Designing a nanobody against a bacterial polymerase beta nucleotidyltransferase domain-containing protein

Target, a bacterial polymerase beta nucleotidyltransferase domain-containing protein: MTSTIPTQAPQRFGLPEAAIGAIQLVMAAHPEVERAILYGSRAIGRQRPASDIDLTLIGAAITPGTMARIEAELDDLLLPWMIDLSRLADLSHPPLREHIERVGVVLYGREPSPAGTP

Starting nanobody, numbered sequentially along its chain: QVQLQESGGGLVQPGGSLRLSCAASGSTFNINFMGWYRQDPGKGRELVALIDTGGDAVYAGSVKGRFTISRDNAKNTVYLEMSSLKPEDTAVYYCNAIRPVRGGGLRTFWGQGTQVTVSS

Computed backbone of the complex, before any changes:
Amino acid sequence: MTSTIPTQAPQRFGLPEAAIGAIQLVMAAHPEVERAILYGSRAIGRQRPASDIDLTLIGAAITPGTMARIEAELDDLLLPWMIDLSRLADLSHPPLREHIERVGVVLYGREPSPAGTP
Amino acid sequence: QVQLQESGGGLVQPGGSLRLSCAASGSTFNINFMGWYRQDPGKGRELVALIDTGGDAVYAGSVKGRFTISRDNAKNTVYLEMSSLKPEDTAVYYCNAIRPVRGGGLRTFWGQGTQVTVSS
């Protein structure tokens, strides 16, 4: 259950909207990224305040260079949470892939088809 | 280019207050985030607070409840109200601005920093 009450209750995924927005800005600046999927404790609502932000990226054009640039830009934000970043295509552990498929939440989505998002 | 000018730093006693300001000039459209970071000698830079155009903010745990970031979008200026200052808050405070660039990626612009010293 991802119940969030933005005016009087805990933030989405236990994160300030500005933190979510900063992560989304990094992803949007890299056209190779089609989606960023949040998973782990924050996706299922069992996070602690200091819980990591577990993200995996989807995009056929993502290269190791893309991942390194994104990692550096996320690191440069110096947000007070660790961001565990991966590319979904690189994850070979079946229980982890099943978890992401079951509980993953699209944190950022570009429309990668012809009528795409800017 | 974006140029950032900090002001308001100085020497203050523990428990005191300071207000930092940082004005952005130059090509200031599309600045999605402005923020304050700080750095002790010999240490890495750490986030103090970051604010989006809508006024939502992220704070480091060590300053939450004592510091308030705010932003005047018309003036392209970010402020940091610091209260209940502690010796641990002593650092050079840097303003930054973050915007996307054409062709992909983000540009982060930094000020030159302003010294805040909290000493009894």

Every structure and outcome described here is a model's prediction, and none comes from an experiment.

1. The first mutant carries G105P, and the predicted verdict is destabilizing for binding. In the starting design, G105 in the binder's CDR3 loop forms a backbone-to-backbone hydrogen bond with target A29, at the end of a helix. With proline there, the model cannot place the binder reliably. Proline has no amide hydrogen and restricts the backbone, and either property could upset this contact.

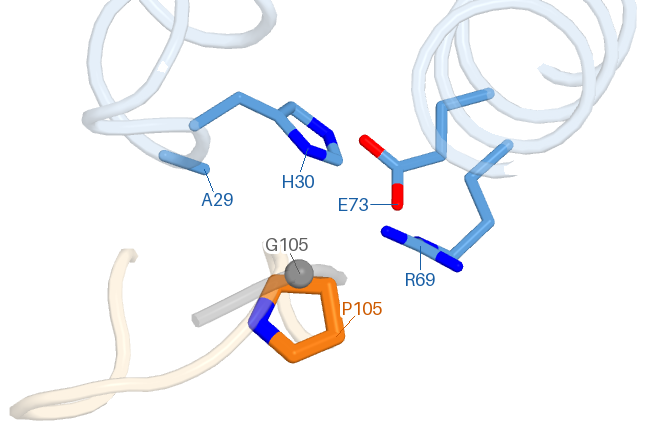
G105P near target A29, H30, R69 and E73, with the old residue in gray, the new one in orange and target residues in blue. Only one of the repeated predictions is pictured each time, with dashes for its possible hydrogen bonds; the discussion ignores those that don't recur across predictions.

2. Here L106Y is predicted to lower binding sharply. L106, also in CDR3, rests against target L25, V26 and A29, a nonpolar patch on that same helix. The mutant has no dependable binding pose. A reasonable inference is that tyrosine's broad ring and polar hydroxyl suit the patch less well than a compact aliphatic side chain.

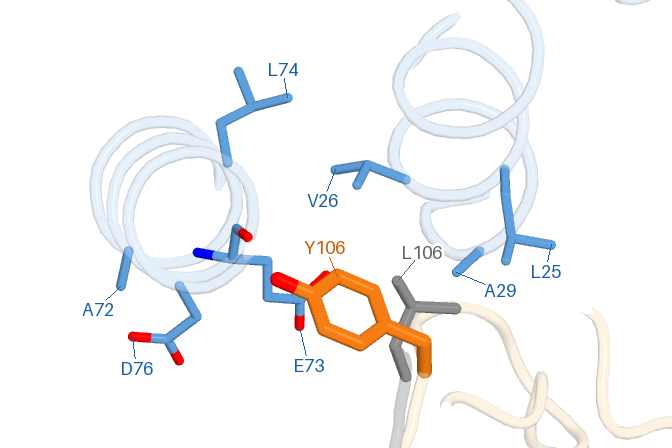
L106Y laid onto the earlier design's pose, near target L25, V26, A29 and E73.

3. Our model suggests that N32D/L106G greatly hinders recognition of the target. N32 in CDR1 and L106 both lie against target L25, and once they are replaced no convincing complex emerges. Glycine removes a hydrophobic side chain, while aspartate brings a charge next to a nonpolar residue. Either could be costly, and this mutant cannot separate them.

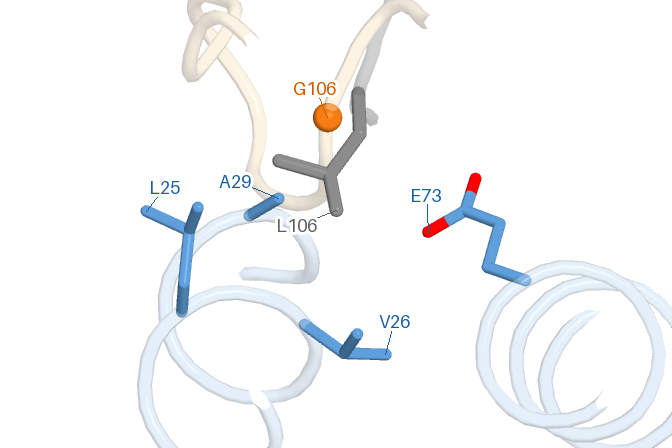
L106G laid onto the earlier design's pose, with target L25, V26, A29 and E73.

4. For G104Y/G105R, the computed verdict is strongly destabilizing for binding. Binder G104 only grazes target A29, while G105 supplies the backbone hydrogen bond to it. The mutant's placement is uncertain. Putting bulky residues in place of adjacent glycines may stop CDR3 from bending around the helix end, though neither change can be blamed alone.

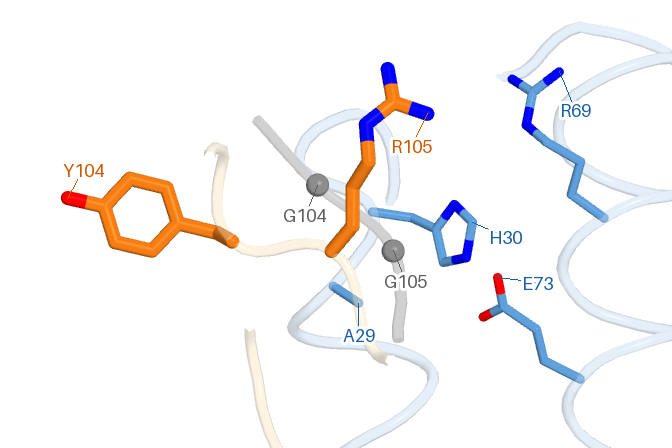
G104Y/G105R beside target A29, H30, R69 and E73.

5. Here G103E raises predicted binding. Neither the old glycine nor the new glutamate keeps a steady contact with the target. Further along CDR3, however, L106 gains a backbone hydrogen bond to target E73. The benefit may therefore be indirect, through a loop shape that seats L106 better. G103E is carried forward in the best design so far.

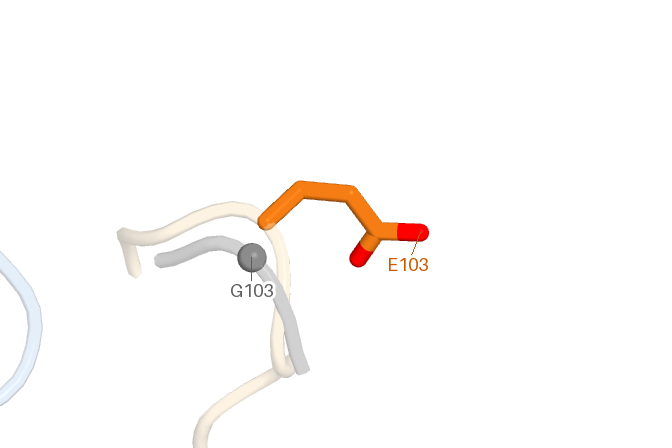
G103E in the binder, with no target residue near enough to be drawn.

6. Our model suggests that P100I, added to the G103E design, severely hinders recognition. In that design, P100 of CDR3 has no persistent target contact, yet the isoleucine mutant cannot be positioned with confidence. Lost contacts do not explain this. Perhaps the proline ring holds the loop in a useful shape.

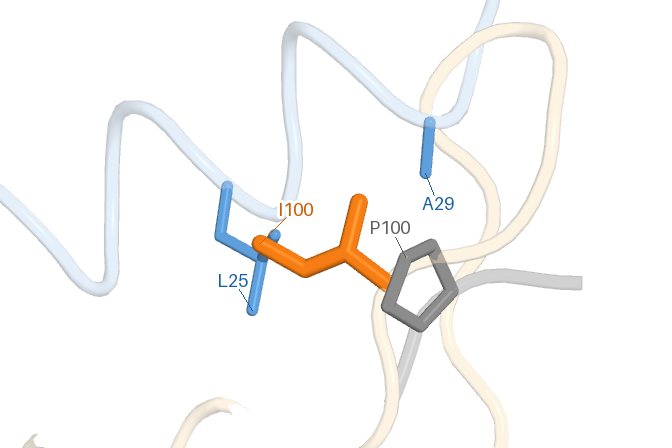
P100I laid onto the earlier design's pose, near target L25 and A29.

7. The next change is G105R on its own, and the predicted verdict is strongly destabilizing for binding. The backbone hydrogen bond to target A29 gives way to a glancing touch. Neighboring binder L106 loses both its contact with A29 and its backbone hydrogen bond to target E73. Binder D52 gains a contact with target A18, but this does not compensate. A large side chain at 105 seems to dislodge the adjoining stretch of loop.

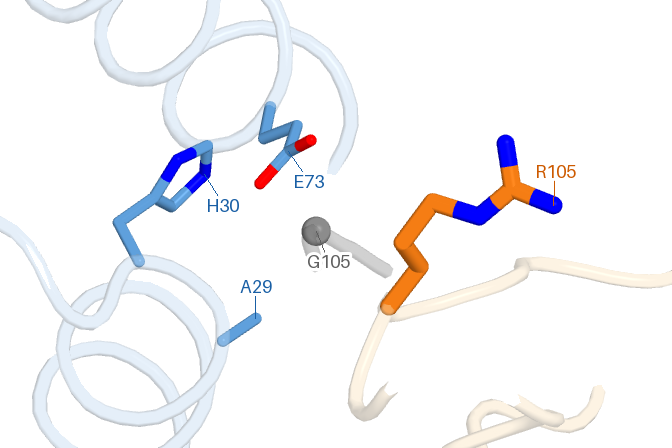
G105R with target A29, H30 and E73.

8. Here I98R lowers modelled binding by a wide margin. I98 in CDR3 makes only light contact with target L25 and L77, and the arginine mutant yields no trustworthy pose. Both target residues are hydrophobic, so a long, charged side chain is probably hard to accommodate near them.

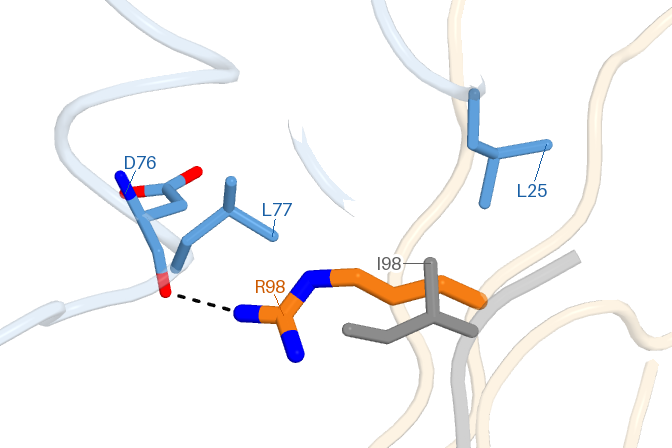
I98R near target L25, D76 and L77.

9. Our model suggests that V58F/G105Y hinders recognition of the target. V58 in CDR2 normally nestles among target P16, A18, A19, P80 and W81. The mutant binds in a different modelled pose, with F58 against target A18, A22 and L79. Y105 meets target R35, V106 and G109 instead of hydrogen bonding to A29. Either ring might force the shift, and the new contacts do not make up for the old arrangement.

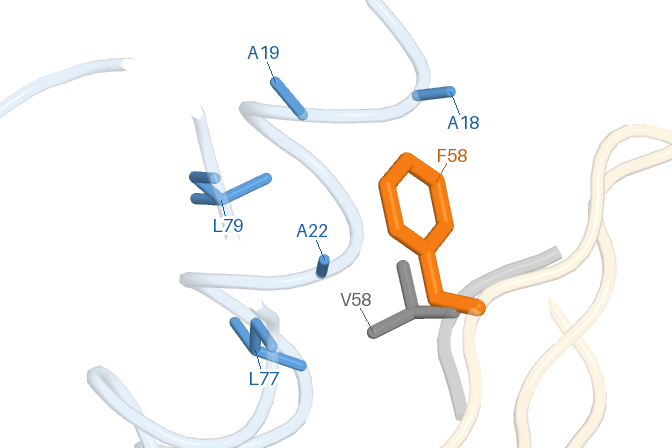
V58F with the old binder laid onto the new pose, near target A18, A19, A22, L77 and L79.

10. With L106F, the computed verdict is strongly destabilizing for binding. In the best design so far, L106 covers target L25, V26 and A29 and has a backbone hydrogen bond to E73. Phenylalanine leaves the model without a reliable complex, as tyrosine does. Since phenylalanine has no hydroxyl, the likelier shared problem is the size and flat shape of the ring.

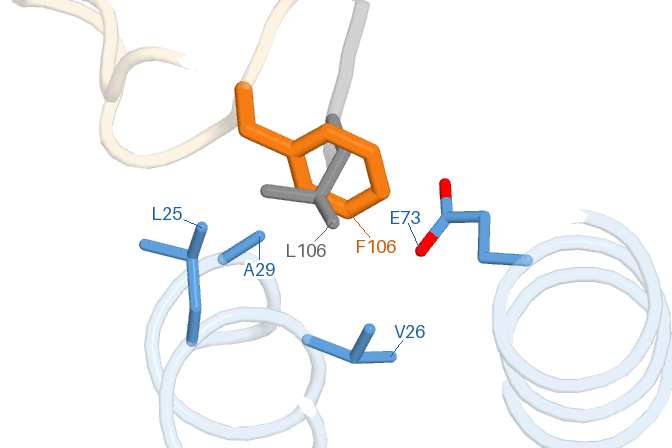
L106F beside target L25, V26, A29 and E73.

11. Here D56N is predicted to raise binding. This CDR2 position lies against target A18 both before and after the change, so the contacts offer no explanation. Asparagine keeps roughly the same shape but drops the negative charge, which may ease repulsion from nearby target E17. The best design so far becomes G103E/D56N.

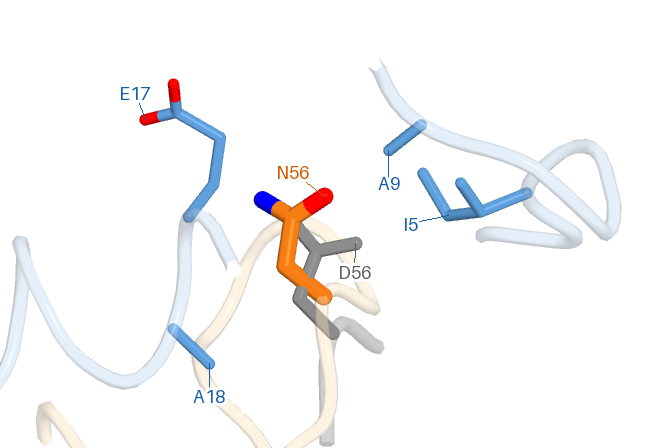
D56N with target I5, A9, E17 and A18.

12. Our model suggests that I98R greatly hinders recognition in the G103E/D56N design too. Where isoleucine only brushes target L25 and L77, arginine now presses against L77 and hydrogen bonds to the backbone of target D76. Elsewhere, binder F33 loses target A18, and binder V58 loses target W81. The new hydrogen bond appears to come at the expense of the fit of the other loops.

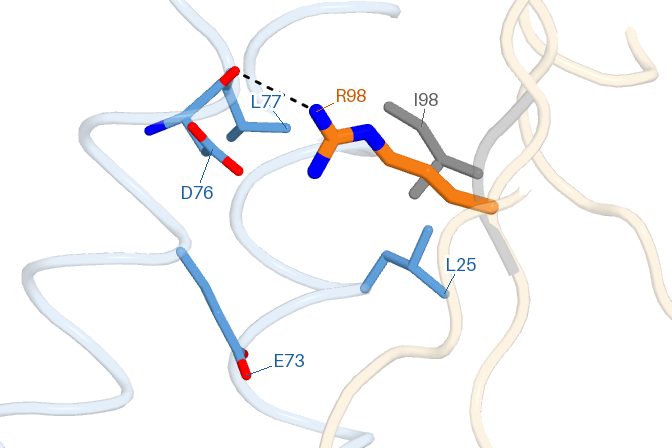
I98R among target L25, E73, D76 and L77.

13. The combination I98R/G105R receives a predicted verdict of strongly destabilizing for binding. It replaces both the isoleucine near target L25 and L77 and the glycine bonded to target A29, and no secure pose is found. Each change is unfavorable alone, and there is no sign that either rescues the other.

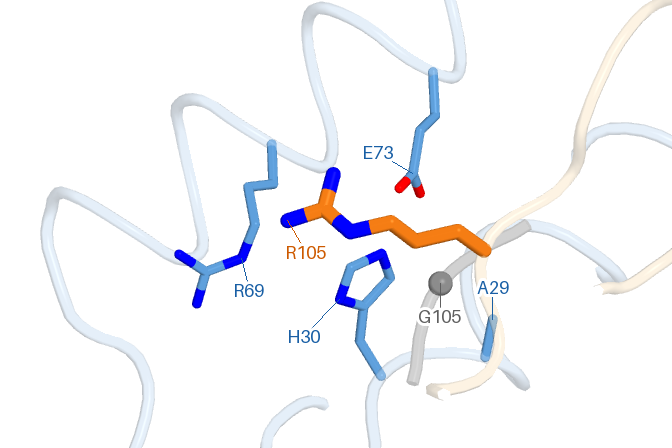
G105R near target A29, H30, R69 and E73.

14. Here P100I, now made in the G103E/D56N design, sharply lowers predicted binding. The proline just skims target L25, and the model cannot settle on a placement for the mutant. So faint a contact hardly accounts for so large a loss, which again suggests a role in loop shape.

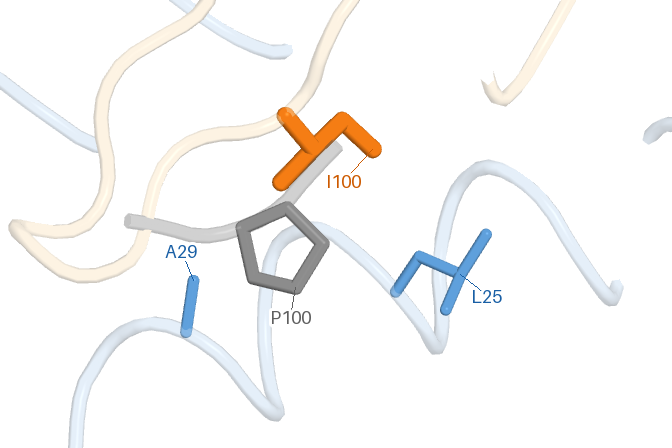
P100I beside target L25 and A29.

15. Our model suggests that L50A severely hinders recognition. L50 in CDR2 has only marginal contact with target A22 and L79, yet shortening it leaves the binding pose in doubt. The leucine may fill space at the interface or support neighboring binder side chains. Light contact does not mean that a residue is dispensable.

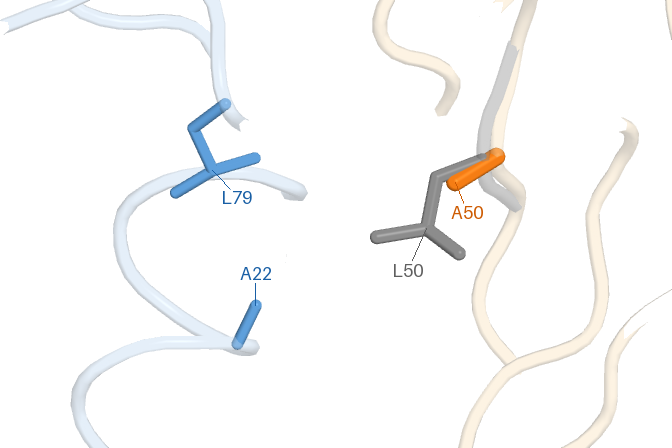
L50A laid onto the earlier design's pose, with target A22 and L79.

16. For F33Y/Y59Q, the modelled verdict is strongly destabilizing for binding. F33 in CDR1 lies along target A18, G21, A22 and L25. Tyrosine keeps those contacts and adds hydrogen bonds to the backbone of A18 and A22. In CDR2, Y59Q gives up a faint contact with target P80. These contacts do not explain the loss. Burying a hydroxyl against a helix may be costly, or Y59 may support its loop, but the changes are not tested apart.

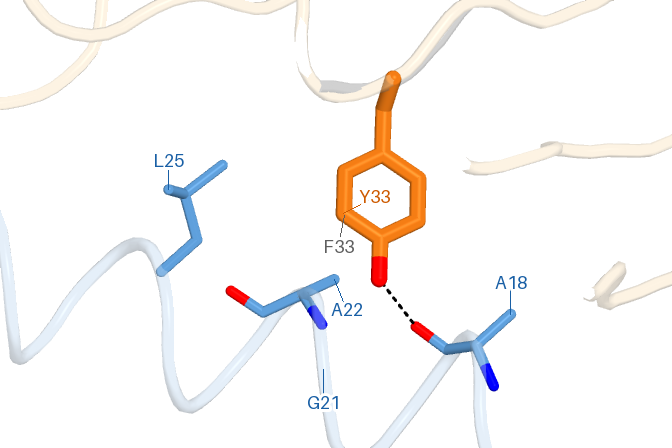
F33Y against target A18, G21, A22 and L25.

17. Here G55R/L106I raises predicted binding. Position 55 in CDR2 has no lasting target contact as either glycine or arginine. I106 retains target L25 and V26 and the backbone hydrogen bond to E73, and it now rests against E73 instead of A29. Isoleucine's different branching may fit better, or arginine may help indirectly, so the credit belongs to the pair. Both changes join the best design so far.

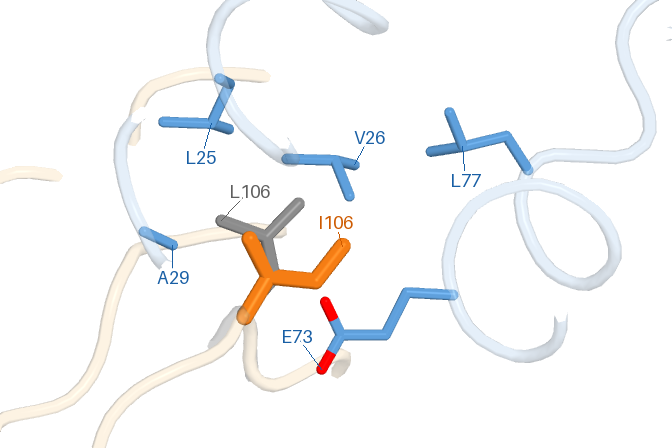
L106I with target L25, V26, A29, E73 and L77.

18. Our model suggests that P100I greatly hinders recognition in this updated design. P100 sits against target L25, and isoleucine keeps that contact while also reaching target A29. The wider contact brings no benefit. With the same outcome in three backgrounds, the simplest inference is that proline's constraint on the backbone matters more than extra hydrophobic surface.

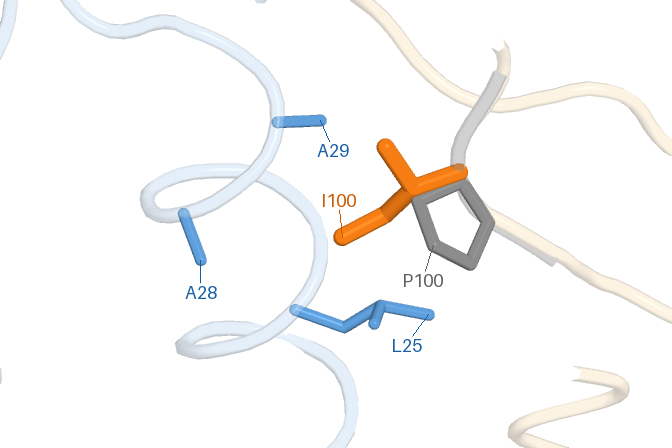
P100I near target L25, A28 and A29.

The best design overall is mutant 17, which carries G55R/D56N/G103E/L106I. It is predicted to bind far better than the starting nanobody, and its interface is modelled with confidence.

Its sequence is: QVQLQESGGGLVQPGGSLRLSCAASGSTFNINFMGWYRQDPGKGRELVALIDTGRNAVYAGSVKGRFTISRDNAKNTVYLEMSSLKPEDTAVYYCNAIRPVREGGIRTFWGQGTQVTVSS

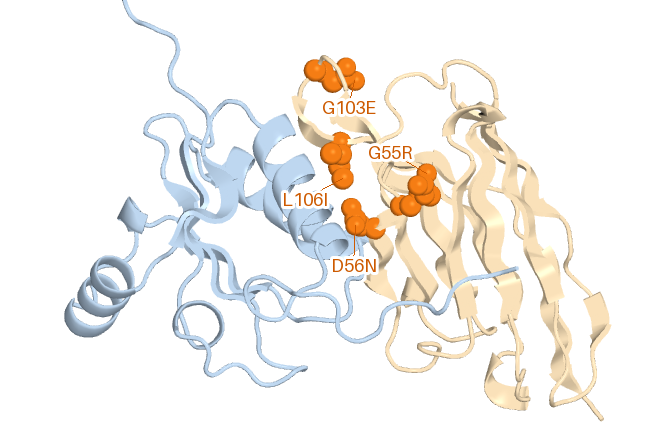
The whole final complex, with the target in pale blue, the binder in pale orange and the side chains that differ from the start as orange spheres.

The predictions favor a binder that covers the target's largely nonpolar helix face from A18 to A29, together with the stretch from L77 to W81. Binder F33 lays an aromatic ring along the helix, with N32 and P100 beside target L25. A compact, hydrophobic V58 fits among target P16, A18, P80 and W81. The framework contributes too: binder Y37 and L47 cover target L77 to L79, and Y37 hydrogen bonds to the L77 backbone, although alternatives at these two positions are untested.

In CDR3, the predictions favor glycine at 105 for the backbone bond to target A29, and a branched aliphatic residue, leucine or isoleucine, at 106 against target L25 and V26. They also favor keeping binder L50, I98 and P100, despite their modest contacts. The predicted gains come from glutamate at 103, neutral asparagine at 56, and G55R/L106I taken together.

The changes to avoid, by these predictions, are aromatic rings at 106, proline or arginine at 105, arginine at 98, isoleucine at 100 and alanine at 50. N32D, F33Y, V58F, Y59Q, G104Y, G105Y and L106G appear only in unfavorable pairs, so their individual effects remain open. Against this target, an added contact or hydrogen bond is not enough to improve predicted binding, and preserving the fit of the surrounding loops seems to matter more.